Q: The target is a hemerythrin family protein from a Magnetococcales bacterium, with this sequence: MRLDPAAQSARLVWDKDLFIGIQMVDQDHQQIVVLINQVLDAMETGRTSEKFLSSLLDELIQFAKEHFRREEDLMDQYGYPELQSHREVHRFLENKIMNHKKAFLAGEAELGIAADLMKDWIVLHIQGVDRKYSRFLQARGVA

The starting minibinder is: MLKYLKKLRKKLHKKLKKMRKNFVENDNLSGEEAIQFFDEYDKYKIAAALTHRAIEALEKAMQ

Folding the sequences together gives this model.
């Protein structure tokens, strides 16, 4: 995908490439796609109040934290061997999103770059990290 | 300068595409490697964005 900071960031479209095969988790991921697209819309209008944008970012952060805890609880329930490692990735991404909000609201981050980074973090986490635990759980009958 | 920047942008986009593919397809990825990937990926993404902005600024100035 080509970065184009002068143009609108492409929106996330839910498709099979984001599907991991566990219903609760796929439902959460669909909601994250909705929230990140709402943040992208607000960031790109340029006329959204700082307070409204901050509330959208807080909503995304809070939902992402709750989602990560649900994933971790599920992994713990079934004894996923890499749980602690996966938790570390989750805390790292939570911190990246929070720091990104802080930098953006302080005027230290470009809107287009900020939006594309958050979008890429979500997609790459799902496709690259979440699929490992989902395979383990599916082998144990989780759906 | 413009020709160089366009070559750099293409190289950075190609690098990003390869990084994404390698990350997604790595079945043995550790959590530490994932964290390192996210930090490294951001650097290339930002560099590509800044290169693109430099290209646009030069094209505008040449009008």
């Amino acid at each position: 995908m080509r970065l184009d900071p002068a143009a609108q960031s492409a929106r996330l479209v839910w498709d099979k490439d984001l599907f991991i095969g566990i219903q609760m988790v796929d439902q959460d991921h669909q909601q994250i796609v909705v929230l990140i697209n709402q943040v992208l819309d607000a960031m790109e209008t340029g006329r959204t109040s700082e307070k409204f944008l901050s509330s959208l970012l807080d909503e995304l952060i809070q939902f992402a934290k709750e989602h990560f805890r649900r994933e971790e609880d599920l992994m713990d329930q079934y004894g996923y061997p890499e749980l602690q490692s996966h938790r570390e990735v989750h805390r790292f991404l939570e911190n990246k999103i929070m720091n990104h909000k802080k930098a953006f609201l302080a005027g230290e981050a470009e809107l287009g770059i900020a939006a594309d980074l958050m979008k890429d973090w979500i997609v790459l986490h799902i496709q690259g990290v979440d699929r490992k635990y989902s395979r383990f759980l599916q082998a144990r009958g989780v759906a | 300068m413009l020709k160089y920047l366009k070559k750099l942008r293409k190289k950075l986009h190609k690098k990003l595409k390869k990084m994404r593919k390698n990350f997604v397809e790595n079945d043995n990825l550790s959590g530490e490697e994932a964290i390192q990937f996210f930090d490294e990926y951001d650097k290339y993404k930002i560099a590509a964005a800044l290169t693109h902005r430099a290209i646009e600024a030069l094209e505008k100035a040449m009008q």

How does it sit on the target?

A: Its second helix supplies most of the contacts. There, I35, F38 and Y41 lie along a largely hydrophobic stretch of target helices that includes V89, F92, W121 and L124. Salt bridges link the binder's D39 and D42 to target K96, its K45 to target D120, and its R53 to target E110. The first helix and connecting loop meet the target between L124 and R135. All structures and binding changes here are computed by a model, not measured.

Q: The first trial changes the binder's L to I at position 29 and I to N at position 35. What happens?

A: The rank is about the same, so the start remains the working design. Position 29 loses its backbone hydrogen bond to target K132. N35 gives up target E88 but still rests against V89 and F92, which may be enough.

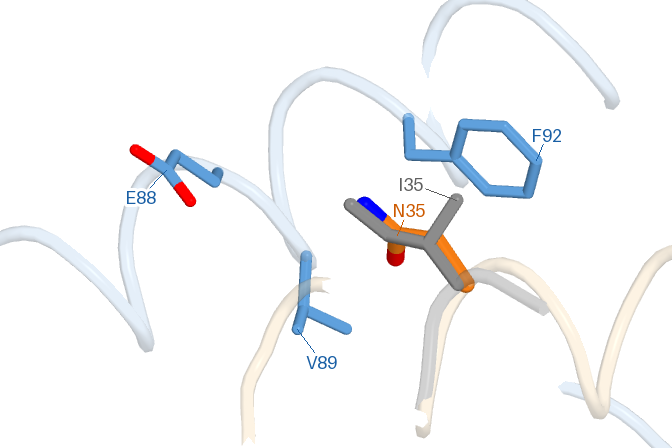
I to N at position 35, with the old side chain gray, the new one orange, and target E88, V89 and F92 blue. In every panel, a dashed line is a polar contact in that particular model; a bond that most other predictions lack is treated as absent in the text.

Q: What about D to L at position 42 and A to L at position 49?

A: That pair is expected to hurt. L42 still meets target L117 and W121, but cannot make aspartate's salt bridge to K96 or hydrogen bond to W121. L49 adds contact with target D116. Either lost polar bonds or extra bulk could be responsible.

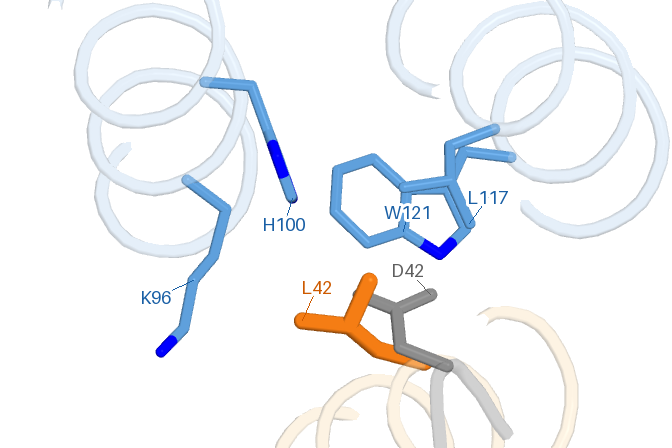
D to L at position 42, beside target K96, H100, L117 and W121.

Q: And R to D at position 9, with E to W at position 56?

A: The ranking hardly moves. Position 9 has no stable target contact either way. W56 newly lies against target L3, D4 and P5 and hydrogen-bonds to the backbone of R2 and L3, so added contact need not improve predicted binding.

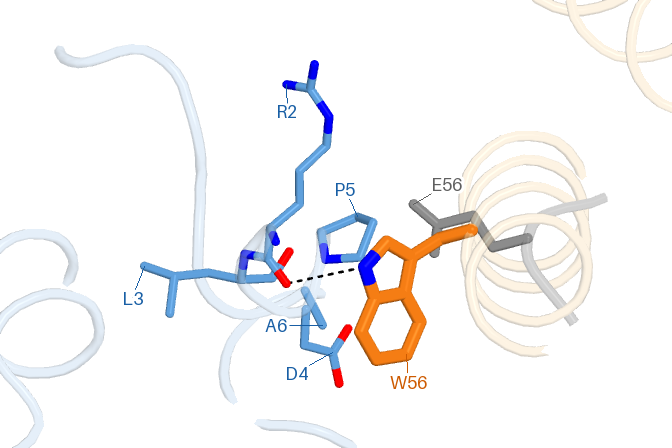
E to W at position 56, with target residues R2 through A6.

Q: How do Y to F at position 41 and E to D at position 56 fare?

A: They come out roughly level. Without the hydroxyl, F41 loses the hydrogen bond to target D120 but stays against D120 and L124. Position 56 remains out of contact. The binder's R20 gains a salt bridge to D120, possibly compensating.

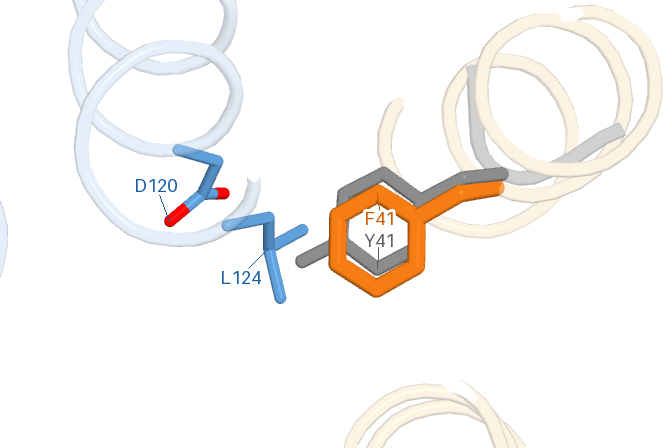
Y to F at position 41, near target D120 and L124.

Q: What comes of G to F at position 31 and F to Y at position 37?

A: The design ranks lower. F31 lies against target S85, E88 and V89, but glycine's backbone hydrogen bond to S85 is gone. The more polar Y37 no longer holds against target L124. Either loss could matter.

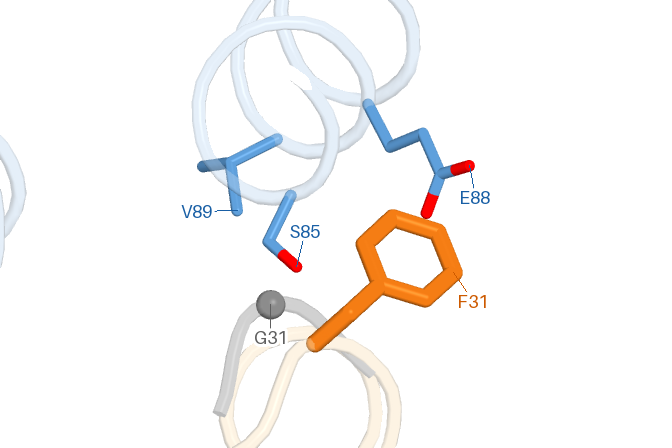
G to F at position 31, alongside target S85, E88 and V89.

Q: Suppose the edits are R to W at position 20, E to V at position 32 and A to V at position 48?

A: Predicted binding is essentially unchanged. W20 keeps target L124, adds D120 and V123, and hydrogen-bonds to Q127. V48 reaches target A6, while position 32 stays unengaged. The contacts don't explain why these additions bring no gain.

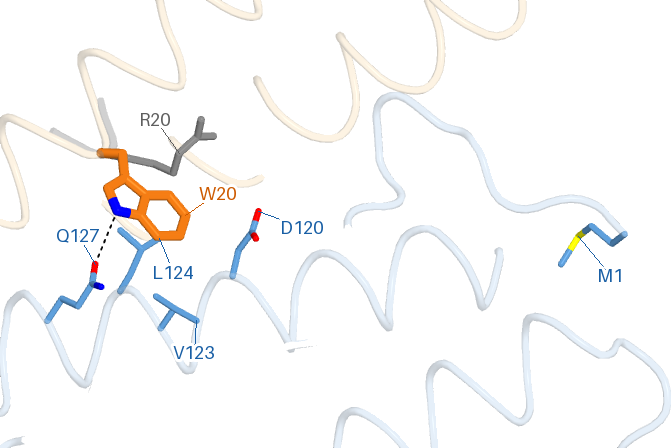
R to W at position 20, with target D120, V123, L124 and Q127.

Q: What do D to E at position 39 and D to A at position 42 do?

A: Together they rank higher, and both enter the working design. E39 stays on target F92, and A42 on L117 and W121, although both salt bridges to target K96 and position 42's hydrogen bond disappear. The binder's F38 gains a backbone hydrogen bond to target W121, and its Y41 reaches L117. Small, helix-friendly alanine may suit this hydrophobic spot better than a charge, but neither edit is tested alone.

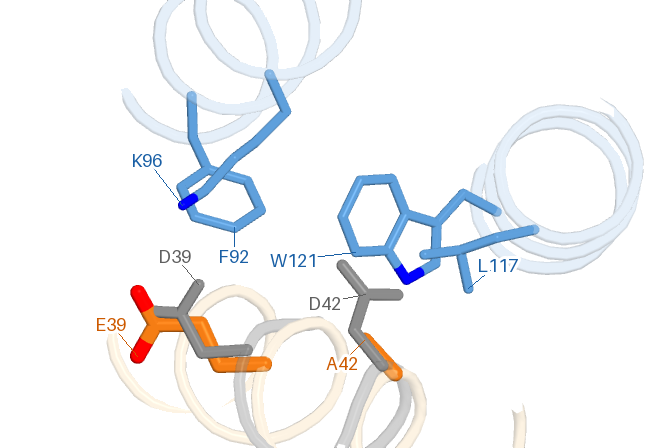
D to A at position 42 and D to E at position 39, with target F92, K96, L117 and W121.

Q: From there, what about F to M at position 37, A to Y at position 49 and H to N at position 52?

A: These are expected to hurt. M37 loses target L124, as Y37 did. Y49 keeps target I113 and hydrogen-bonds to E110, but the binder's R53 stops packing against E110, perhaps through crowding. Position 52 only grazes the target before and after.

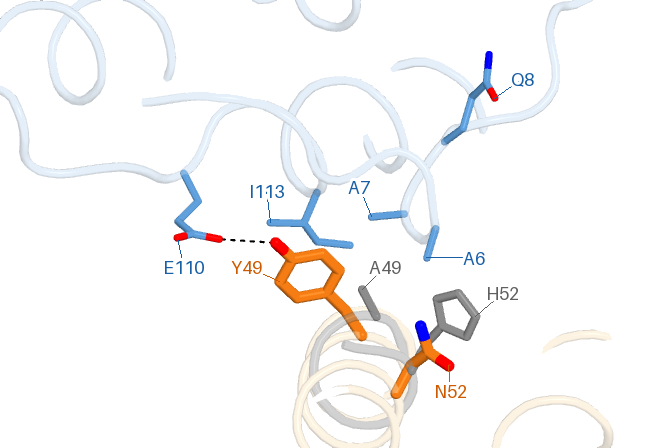
A to Y at position 49 and H to N at position 52, with target A6, Q8, E110 and I113.

Q: And F to I at position 38, with K to Y at position 45?

A: This trial ranks lower. I38 retains target F92, L93 and W121 but trades H125 for K96. Y45 replaces lysine's salt bridges to target D116 and D120 with broader packing and a hydrogen bond to D116. Branched isoleucine may fill the aromatic site less well than a flat ring, though the two effects can't be separated.

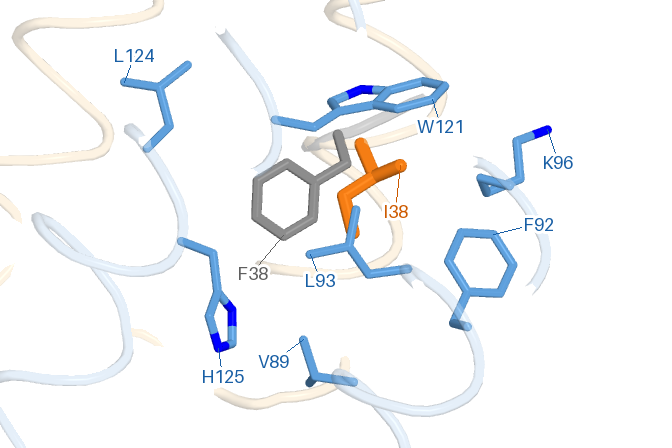
F to I at position 38, among target F92, L93, K96, W121 and H125.

Q: How about E to V at position 39 and A to Y at position 42?

A: The rank drops. Both positions keep their target partners, F92 for 39 and L117 and W121 for 42. However, the binder's G31 and F38 lose their backbone hydrogen bonds to the target, suggesting that the large tyrosine disturbs how the helix sits.

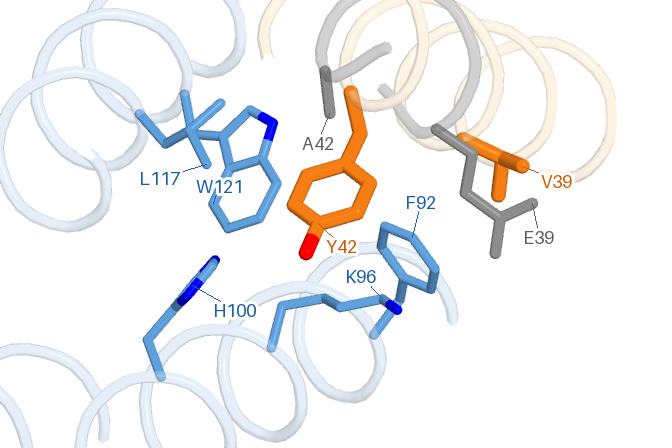
A to Y at position 42 and E to V at position 39, near target F92, L117 and W121.

Q: What follows from A to E at position 34 and K to S at position 45?

A: The combination is expected to hurt. E34 gains target V129 and a salt bridge to K132. Short S45, though, loses both of lysine's salt bridges and only brushes target L117, which plausibly outweighs that gain.

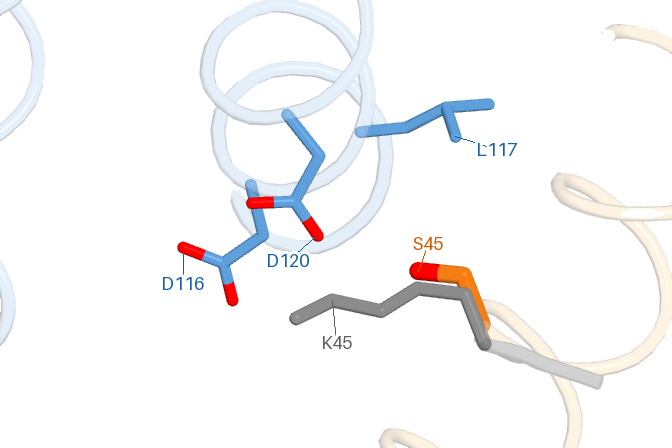
K to S at position 45, facing target D116, L117 and D120.

Q: Take E to D at position 39, A to V at position 49 and R to M at position 53. Where does that rank?

A: Lower than the working design. D39 regains its salt bridge to target K96 but leaves F92, and V49 stays on target I113. Uncharged M53 loses arginine's salt bridge to target E110 and its packing on E110 and I113, a likely cost.

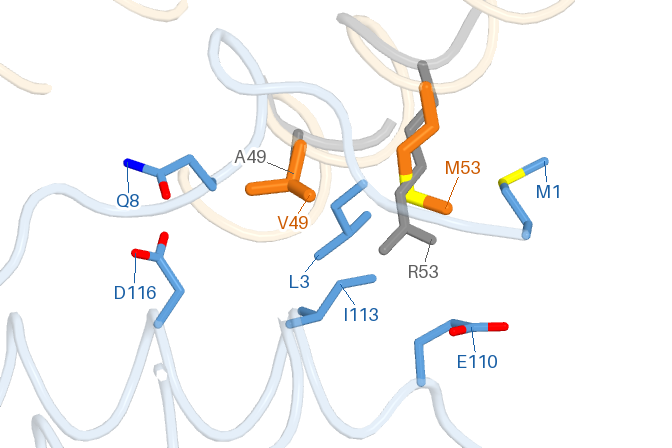
R to M at position 53 and A to V at position 49, with target L3, E110 and I113.

Q: What about I to V at position 35 and H to W at position 52?

A: They make little difference to the rank. Like N35 earlier, V35 keeps target V89 and F92 while dropping E88, so that contact looks dispensable. W52 settles against target D4 and P5, another addition near the target's N-terminus without an evident benefit.

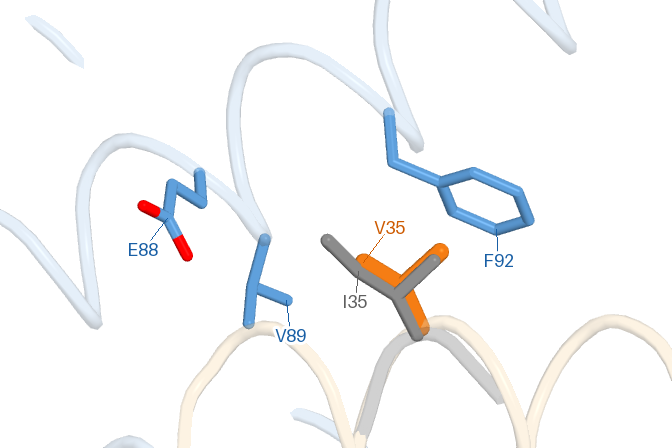
I to V at position 35, beside target E88, V89 and F92.

Q: And D to W at position 27, with F to H at position 38?

A: That design ranks lower. W27 exchanges a salt bridge to target R135 for packing along R131, K132 and R135. The smaller, more polar H38 loses target H125 and the backbone hydrogen bond to W121. This fits a preference for phenylalanine, though the lost bridge may contribute.

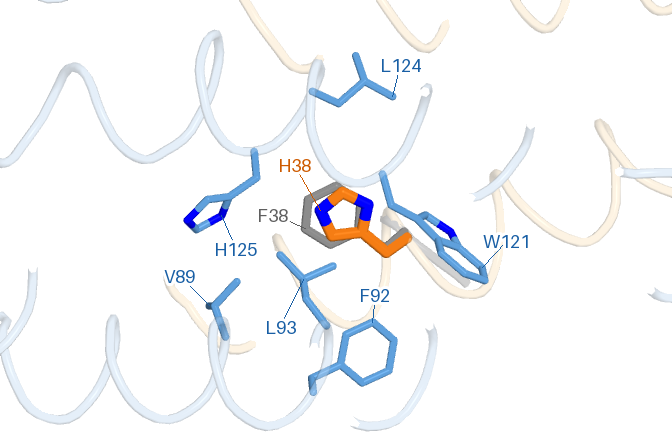
F to H at position 38, among target F92, L93, W121 and H125.

Q: How do Y to R at position 41 and R to Y at position 53 compare?

A: They are expected to hurt. R41 forms a salt bridge with target D120 but leaves L117, which the binder's A42 also loses. Y53 keeps target E110 and I113, with a hydrogen bond replacing the salt bridge. Poorer central packing or the missing charge at 53 could explain it.

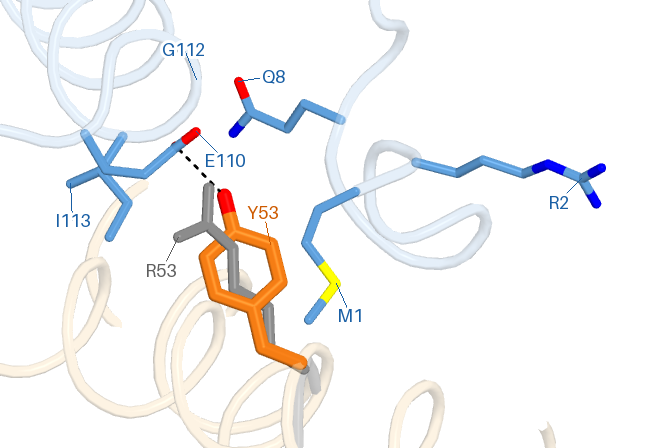
R to Y at position 53, near target M1, E110 and I113.

Q: What happens with I to M at position 35, A to V at position 42 and R to L at position 53?

A: The result ranks lower. M35 and V42 keep the same target partners, but L53 leaves target E110 and I113 for M1. The binder's F38 also loses its backbone hydrogen bond and its Y41 loses target L117, as with Y42, hinting again at limited room at 42.

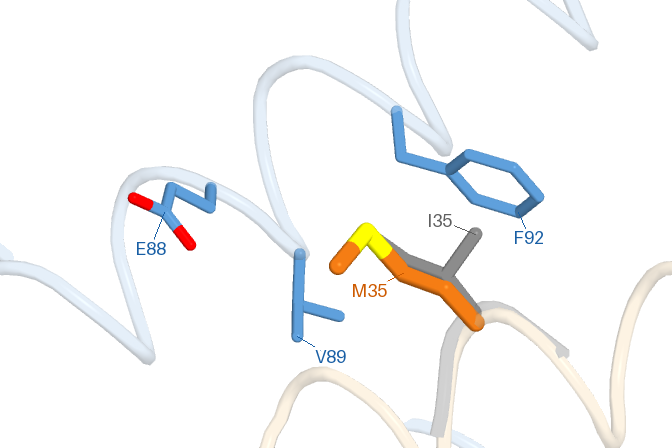
I to M at position 35, with target E88, V89 and F92.

Q: And R to K at position 20, G to S at position 31 and K to L at position 45?

A: This set is expected to hurt. K20 stays on target L124, and S31 hydrogen-bonds to target S85 and E88. L45 touches target D116 and L117 without lysine's salt bridges. The binder's I35 also loses target E88 and V89, so a side chain at 31 may displace that end of the helix.

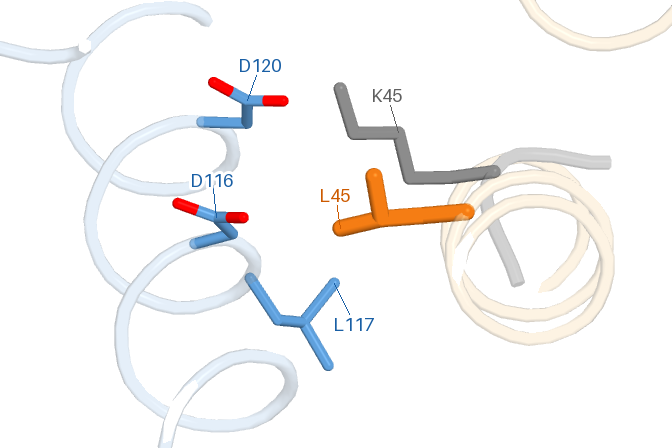
K to L at position 45, beside target D116, L117 and D120.

Q: What about N to D at position 26, L to K at position 29 and K to F at position 45?

A: The design ranks higher, and all three edits join the working design. Both loop positions lose backbone hydrogen bonds to target K132, while K29 gains a hydrogen bond to the backbone of target G128. F45 gives up the salt bridges but spreads across target I113, D116, L117 and D120. Its ring may repay that loss better than serine or leucine can. The similar Y45 ranked lower, but came with I38, and here the loop edits may share the credit.

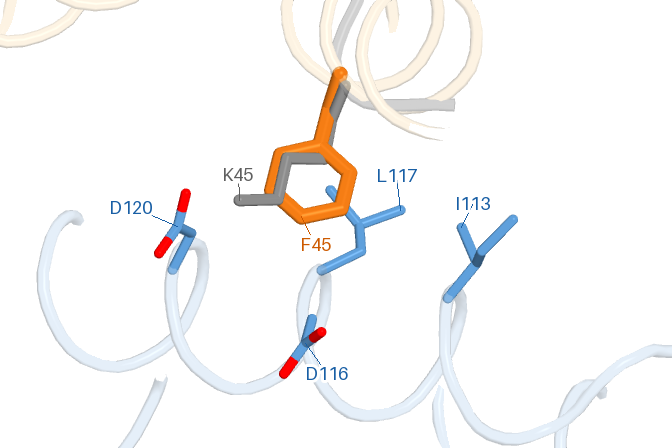
K to F at position 45, with target I113, D116, L117 and D120.

Q: Which design is best overall?

A: This one, which ranks far higher than the start and has a confidently predicted interface. It carries D26, K29, E39, A42 and F45: MLKYLKKLRKKLHKKLKKMRKNFVEDDNKSGEEAIQFFEEYAKYFIAAALTHRAIEALEKAMQ

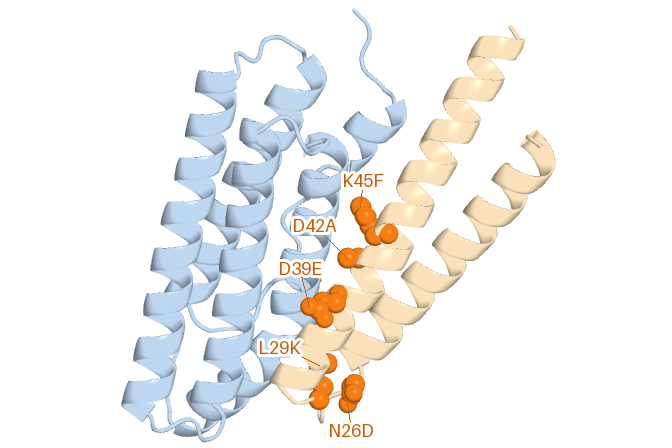
The final complex, with the target pale blue, the binder pale orange, and side chains that differ from the start as orange spheres.

Q: So what does this target want from a binder?

A: The predictions favor a helix fitted closely to the target's hydrophobic stretch, though every trial combines edits, so individual preferences are inferred. Aromatic binder residues carry the center: F38 against target F92, L93, W121 and H125, F37 and a ring at 41 against L124, and F45 across I113 and L117. The binder also does best with small residues beside them, glycine at 31 and alanine at 42 and 49. At the edges, the predictions favor keeping binder R53 paired with target E110 and, less certainly, binder D27 with target R135. Position 35 tolerates smaller side chains that still reach target V89 and F92.

They disfavor enlarging the small positions, replacing the binder's F37 or F38, or removing the charge at 53. Salt bridges to target K96 appear expendable, and extra contact with the target's N-terminus brings no clear predicted gain.